# Mutating a minibinder against an SRPBCC family protein

The target is an SRPBCC family protein from Actinomycetes.

Target sequence: MAVTRRVMRGVTPEAVFDVLRDGRTYADWVVGTRAIRVVEAGWPEPGTALHYTIGYGLLRKDDETRATAYEPGRRLEMEAKAWPAGSARIELRAEPVQDGTLVSIEEHPVRGFGALVHNPVLDLSIKIRNLETLRRLERQALRRA

Starting binder: DFLYEFAYELAKEGGSPEEQFLRQLRPFSPMLKDYSEETLEEVAEEADEEDAEILRLMRALAQ

In silico complex, binder last:
Amino acid sequence: MAVTRRVMRGVTPEAVFDVLRDGRTYADWVVGTRAIRVVEAGWPEPGTALHYTIGYGLLRKDDETRATAYEPGRRLEMEAKAWPAGSARIELRAEPVQDGTLVSIEEHPVRGFGALVHNPVLDLSIKIRNLETLRRLERQALRRA
Amino acid sequence: DFLYEFAYELAKEGGSPEEQFLRQLRPFSPMLKDYSEETLEEVAEEADEEDAEILRLMRALAQ
């Protein structure tokens, strides 16, 4: 379970969510996502999914994430399958602040992830990945500003 | 996602505590090559002693 935050200066919550609504961009800002195979019609309305290929080094795996809640300009919640151990709930939030937008990623294991809370290598790796992901998201949002 | 699965599979192999620790680092070290230096600096600035050592080892293995 990890929460990662970044203040994105000069970025509006609308600009962040313009990127989030464009399912094809996820290969450009989500660290580890190498390709988007399918963007289901209506993404990210609850019940729709992105189908993607993740990759680290030589390892590749096809997977999906499904939107479970969507409040435009404020919140997107998703469930990503984590074979074989279950799934994780991922929540992205955007809150206006004085000079920009505070964006956060919060990840909660839904099932089968209890041991991950006590693995400092995995925890740090997720933190690094999410900080880099938010930095890339900021770049995408700035292009739309 | 894949990070959770990959780490899980590596942890199952067993071995000495030092060997298990190094095996845990190996899948994550190559990923650092894709990251901006600004991100790594931010993590290093906020790291406690344990996280700082993990990061140092990951960077050393990534070369």

All structures and binding outcomes here are computed, not measured.

Round 1. Ala7Phe enlarges a residue in the binder's first helix that has no steady contact with the target. With this mutation, predicted recognition continues essentially unaltered. The ring reaches target Phe113, apparently to little benefit, and the starting design remains the incumbent.

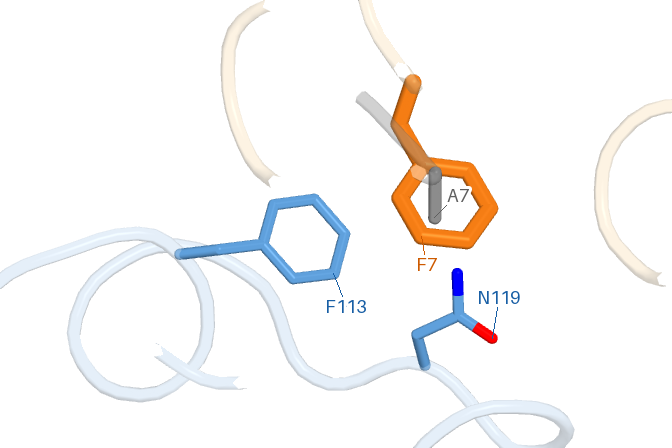
Ala7Phe with target Phe113 and Asn119, the old binder superposed on the new pose; old side chains are gray, new ones orange and target residues blue. The close-ups each come from a single predicted structure, whose polar contacts are dashed; the discussion ignores those that don't recur across predictions.

Round 2. Next is Glu46Asp, in the third helix, where the glutamate only grazes target Lys127. Predicted binding holds. The shorter acid grazes the same lysine, preserving the charge at a marginal contact. The incumbent stays.

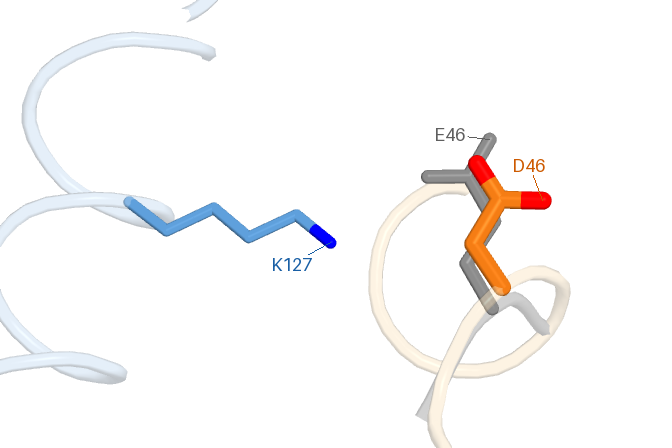
Glu46Asp with target Lys127.

Round 3. Glu38Gln/Leu40Arg changes third-helix residues that brush target Arg135 and Ile128, respectively. If the pair is introduced, binding is predicted to weaken sharply, and it is dropped. The variant has no reliable pose. Removing an acid near an arginine or putting a charge near a hydrophobic residue could each be responsible.

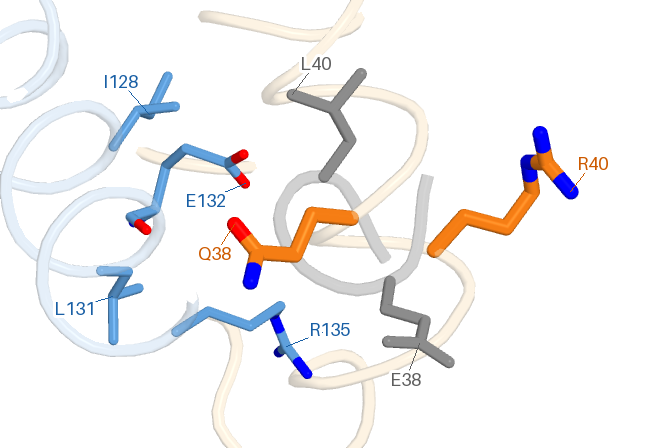
Glu38Gln/Leu40Arg laid onto the earlier pose, with target Ile128, Leu131, Glu132 and Arg135.

Round 4. In Leu3Phe/Asp51Phe, the leucine hardly reaches target Leu122, while the fourth-helix aspartate rests on target Leu124. Modelled binding is compromised, so the incumbent stands. Phe3 lies against target Trp83 and Pro84, and Phe51 covers target Pro120, Asp123 and Leu124, but binder Leu32 loses target Ile128. The added bulk may unseat existing packing, though neither ring can be singled out.

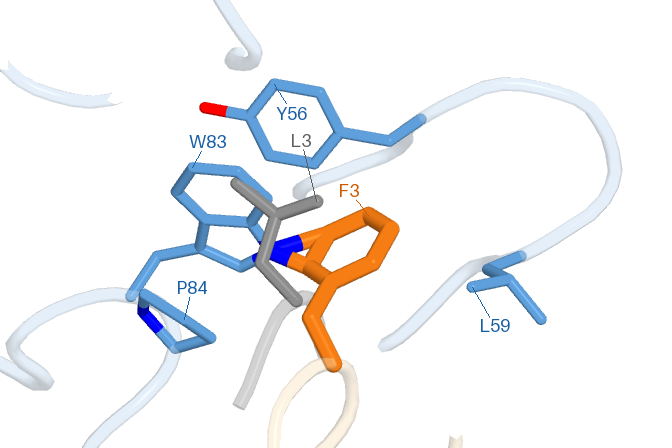
Leu3Phe with target Tyr56, Leu59, Trp83 and Pro84, the old binder superposed.

Round 5. Ala7Ile puts a branched side chain in place of the alanine, which has no lasting target contact. I'd call it neutral for predicted binding, and it is not kept. Ile7 just brushes target Asn119, while binder Gln24 loses target Val121. In this pose, extra hydrophobic bulk at position 7 seems to buy little.

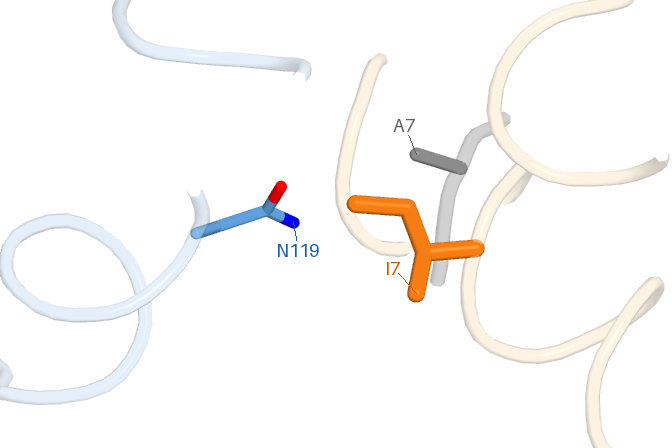
Ala7Ile with target Asn119, the old binder superposed.

Round 6. Thr39Glu replaces a third-helix threonine that packs against target Leu131 and Glu132 and hydrogen-bonds to target Glu132 and Arg135. In predicted binding, it is a large step backward from the incumbent. No dependable pose emerges. The likely cost is losing the hydroxyl while placing a carboxylate beside the target's own.

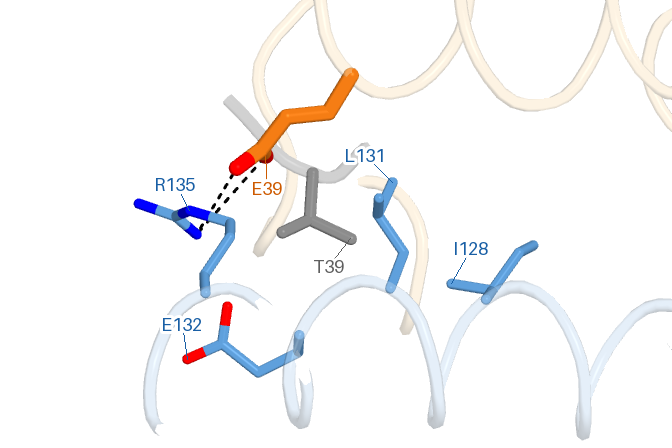
Thr39Glu with target Ile128, Leu131, Glu132 and Arg135.

Round 7. Asp34Glu lengthens a second-helix acid that forms a salt bridge with target Arg34 and a backbone hydrogen bond to target Arg136. Should it be made, recognition is expected to stay much the same. Both interactions survive, suggesting that either length fits, although binder Phe21 loses target Val121. Asp34 is retained.

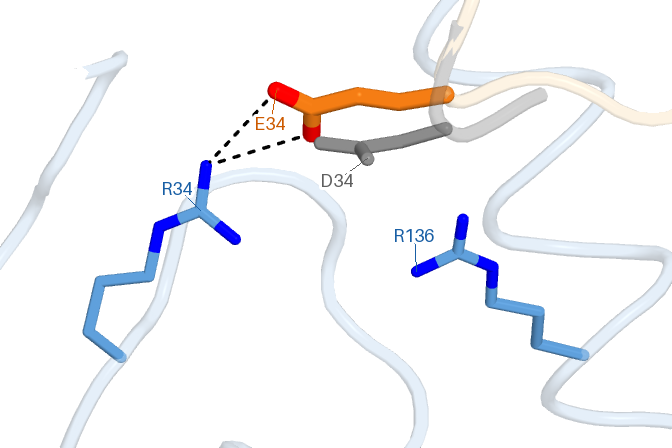
Binder Asp34Glu with target Arg34 and Arg136.

Round 8. Thr39Tyr returns to the threonine held by target Leu131, Glu132 and Arg135. Here predicted binding worsens, and the mutation is discarded. Again the pose is uncertain. Tyrosine has a hydroxyl but carries it much farther out, so the two substitutions together suggest a site suited to a small hydrogen-bonding residue.

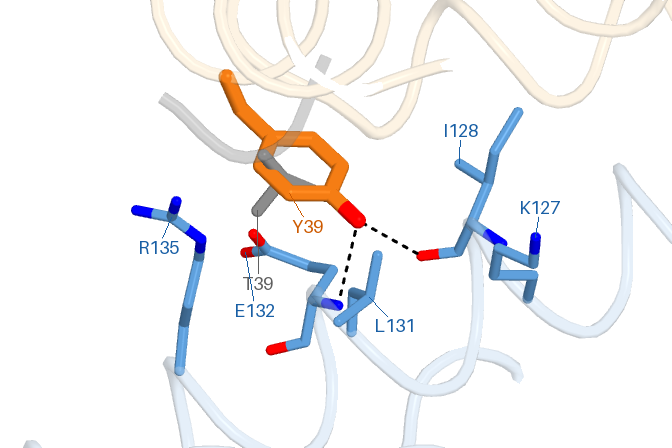
Thr39Tyr with target Lys127, Ile128, Leu131, Glu132 and Arg135.

Round 9. Asp1Ser/Val43Ala changes the N-terminal residue, lightly touching target Tyr56 and Ala82, and a third-helix valine packed on target Ile128. With both introduced, predicted binding improves, making this the incumbent. Ser1 skims target Ile54, Lys81 and Ala82, and Ala43 skims target Ile128 and Leu131. Binder Leu3 now meets target Ser125, binder Ala7 meets target Leu122, and binder Pro27 makes a backbone hydrogen bond to target Tyr56. Smaller side chains may let the binder settle closer, though the credit cannot be divided.

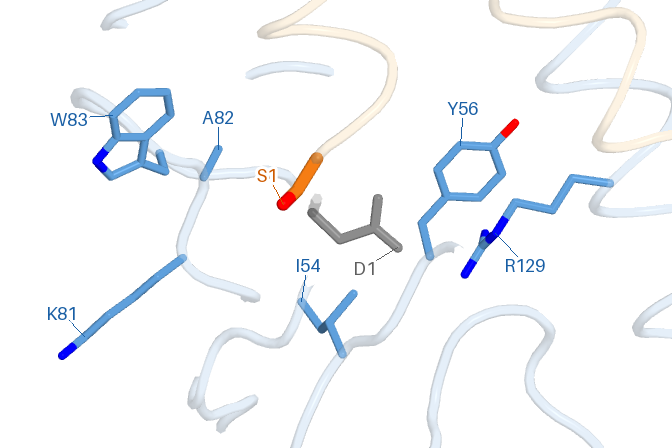
Asp1Ser with target Ile54, Tyr56, Lys81, Ala82, Trp83 and Arg129.

Round 10. Ile54Ala trims a residue in the binder's fourth helix that sits on target Pro120 and Leu124. Binding would probably suffer, by prediction, so the isoleucine stays. Alanine scarcely reaches Leu124, and the new contacts of binder Leu3 and Ala7 disappear. This hydrophobic patch seems to need a larger side chain to steady the binder.

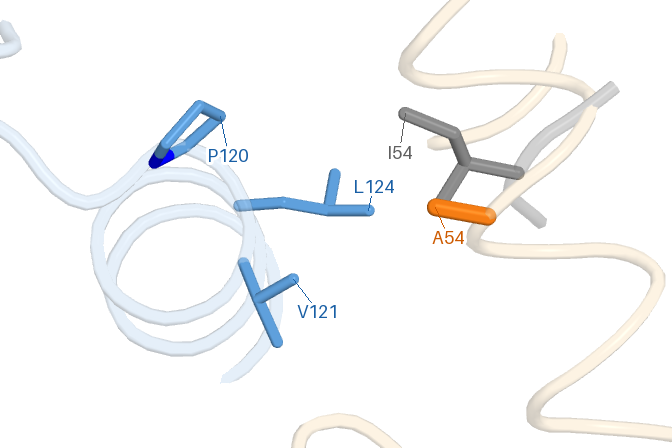
Binder Ile54Ala with target Pro120, Val121 and Leu124.

Round 11. Leu3Phe/Gln24Asn/Glu42Arg alters three helices. Leu3 lies on target Ser125 and Ile126, Gln24 on target Val121, and Glu42 on target Leu131, with salt bridges to target Arg6 and Arg135. I'd call the set a predicted winner, and it becomes the incumbent. Phe3 extends the packing to target Arg129, and Asn24 adds a hydrogen bond to target Asn119. Arg42 trades the salt bridges for a hydrogen bond to the backbone of target Arg5, despite the like charge of target Arg6. Binder Tyr4 also gains target Pro109 and Leu116. Fuller first-helix packing may explain the gain, but no mutation is isolated; Phe3 sat elsewhere in round 4, so its context seems to matter.

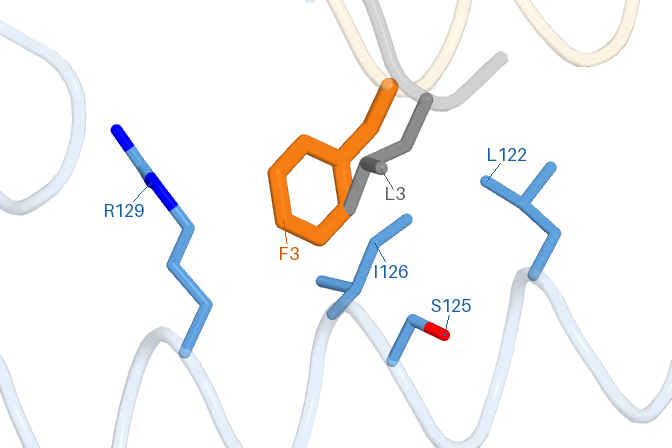
Leu3Phe with target Leu122, Ser125, Ile126 and Arg129.

Round 12. Gln20Phe changes a second-helix residue with no steady hold on the target. Predicted binding falls far below the incumbent's, and the mutation is rejected. Phe20 makes no steady contact either, but the pose shifts: binder Phe2 leaves target Ile54 and Tyr56 for Pro120, and binder Phe3 loses target Ser125. The effect is presumably indirect, perhaps through the binder's own packing.

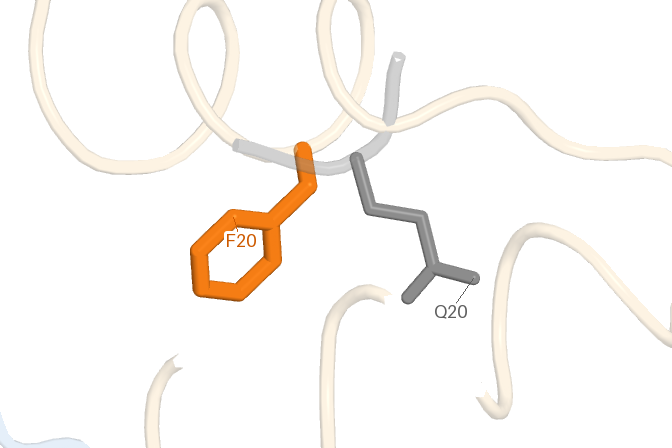
Gln20Phe, the old binder superposed, with no target residue near enough to draw.

Round 13. Ser29Gly removes another second-helix side chain that has no persistent target contact. Should it be made, predicted recognition improves, and this is the new incumbent. Gly29 also stays clear of the target, while binder Met58 gains target Ser125 and binder Glu5 loses target Trp83. Glycine may ease the local backbone, but the contacts do not explain the gain.

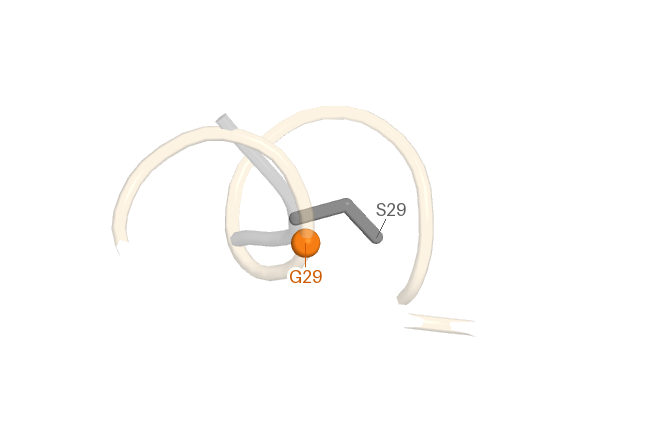
Ser29Gly, with no target residue near enough to draw.

Round 14. Phe2Glu/Phe3Trp/Tyr35Trp replaces three aromatics. Phe2 lies across target Ile54 to Tyr56 and Leu59 to Lys61; Phe3 on target Leu122, Ser125, Ile126 and Arg129; and Tyr35 on target Val31, Ile128, Arg129 and Glu132. Predicted binding worsens greatly, leaving the incumbent in place. Trp35 keeps the tyrosine's partners, but Glu2 only grazes target Tyr56, Trp3 moves onto that residue, and binder Tyr4 loses target Ala82, Glu107 and Phe113. The damage appears to be N-terminal, though the mutations are not separated.

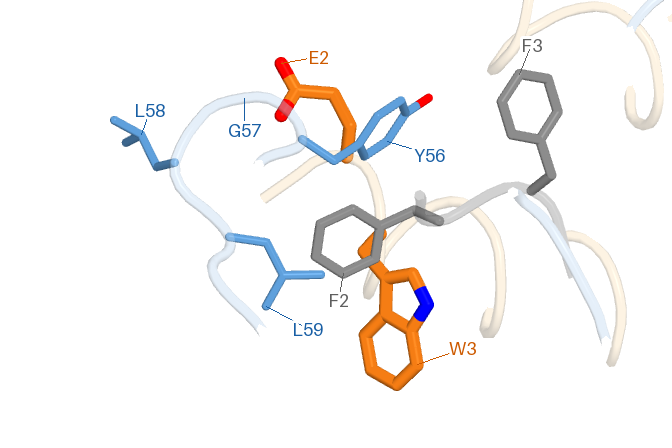
Phe2Glu/Phe3Trp with target Tyr56, Gly57, Leu58 and Leu59, the old binder superposed.

Round 15. In Ser1Gly/Pro27Phe/Arg42Asn, the serine skims target Val31, Gly32, Ile54 and Arg129. The proline and arginine make backbone hydrogen bonds with target Tyr56 and Arg5, respectively, and the arginine also rests on target Leu131. Binding is predicted to stay about the same, and the set is not adopted. Gly1 makes a backbone hydrogen bond to target Glu107 and Phe27 packs on target Leu59, while Asn42 barely engages and binder Phe2 sheds some contacts. Gains and losses may cancel.

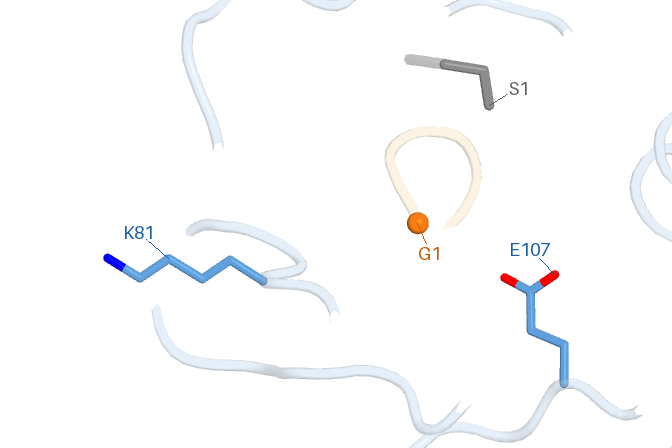
Ser1Gly with target Lys81 and Glu107, the old binder superposed.

Round 16. Ala7Ser adds a hydroxyl to the alanine, which now packs on target Leu122. Modelled binding is compromised, so Ala7 stays. Serine keeps that contact and even hydrogen-bonds to target Asn119. Burying a polar group, or serine's lower helix propensity, may cost more than the bond repays; the neutral substitutions tried earlier were both nonpolar.

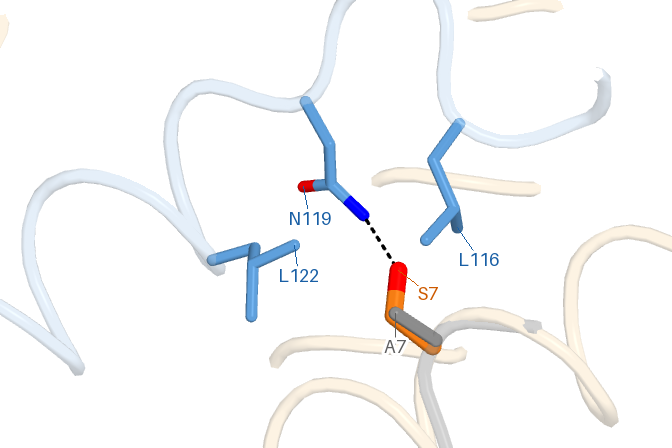
Ala7Ser with target Leu116, Asn119 and Leu122.

Round 17. Phe3Asp/Ile54Leu changes the ring lying on target Leu122, Ser125, Ile126 and Arg129, and the isoleucine on target Pro120, Val121 and Leu124. I'd call it a heavy loser for predicted binding, and it is dropped. Asp3 keeps Ile126 and forms a salt bridge with Arg129 but gives up the rest, while Leu54 loses Val121. The ion pair probably cannot replace aromatic packing, although the leucine may share the blame.

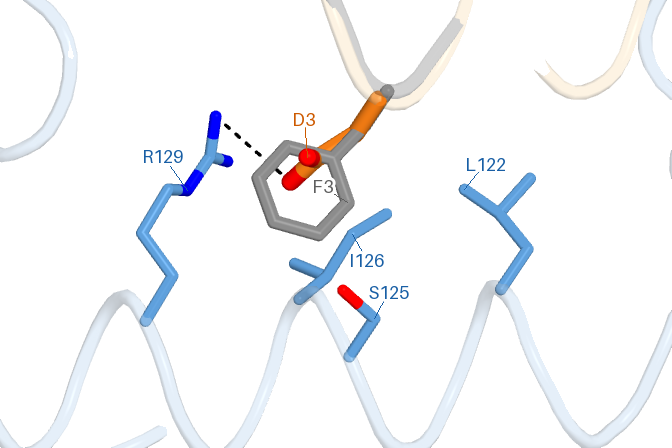
Phe3Asp with target Leu122, Ser125, Ile126 and Arg129.

Round 18. Ser1Glu/Tyr4Phe/Glu5Asp alters the lightly engaged serine and two first-helix residues. Tyr4 hydrogen-bonds to target Glu107 and packs among target Ala82, Ala88, Pro109, Phe113, Leu116 and Ile126. Glu5 pairs with target Lys61 and rests on target Ala82. In predicted binding, this is a large step back from the incumbent, and it is not kept. Asp5 retains the salt bridge and Glu1 stays peripheral, but Phe4 loses the hydrogen bond and much of the pocket. The missing hydroxyl is my main suspect, though it is not tested alone.

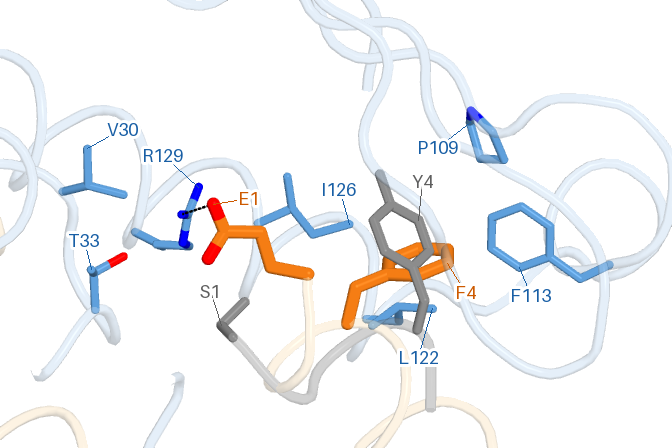
Tyr4Phe/Ser1Glu with target Val30, Thr33, Pro109, Phe113, Leu122, Ile126 and Arg129.

The best design is that of round 13, carrying Asp1Ser/Leu3Phe/Gln24Asn/Ser29Gly/Glu42Arg/Val43Ala. It is predicted to bind far better than the start, and its interface is modelled with confidence.

Final binder: SFFYEFAYELAKEGGSPEEQFLRNLRPFGPMLKDYSEETLERAAEEADEEDAEILRLMRALAQ

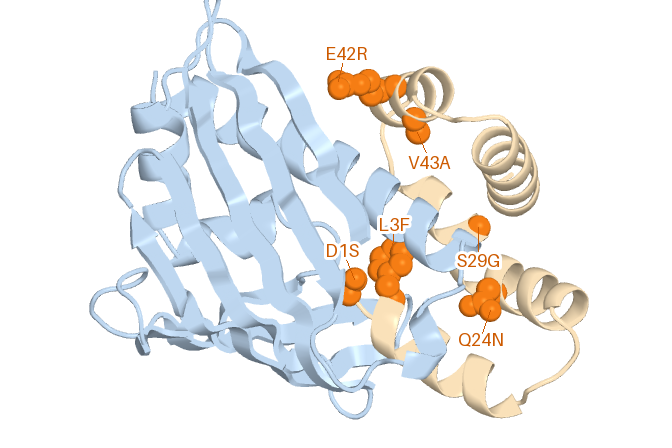
The final complex, with the target pale blue, the binder pale orange and side chains that differ from the start as orange spheres.

The predictions favor an aromatic N-terminus on the binder: Phe2 across the target strands around Tyr56, Phe3 against target Leu122 to Arg129, and Tyr4 in the pocket by target Pro109, hydrogen-bonded to target Glu107. The target helix running from Pro120 to Arg136 takes mostly hydrophobic packing, from binder Phe21, Leu25, Phe28, Leu32, Tyr35 and Ile54. Near target Glu132 and Arg135, the models prefer the small hydroxyl side chains of binder Ser36 and Thr39. Binder position 7 does best kept nonpolar, and the favored design has small residues at 1, 29 and 43.

The predictions argue against an acid or a large ring at binder position 39, alanine at 54, serine at 7 and phenylalanine at 20. Less directly, they disfavor acids at 2 or 3, loss of the Tyr4 hydroxyl, and the Glu38Gln/Leu40Arg pair. On this surface, a new hydrogen bond or salt bridge does not by itself promise better predicted binding.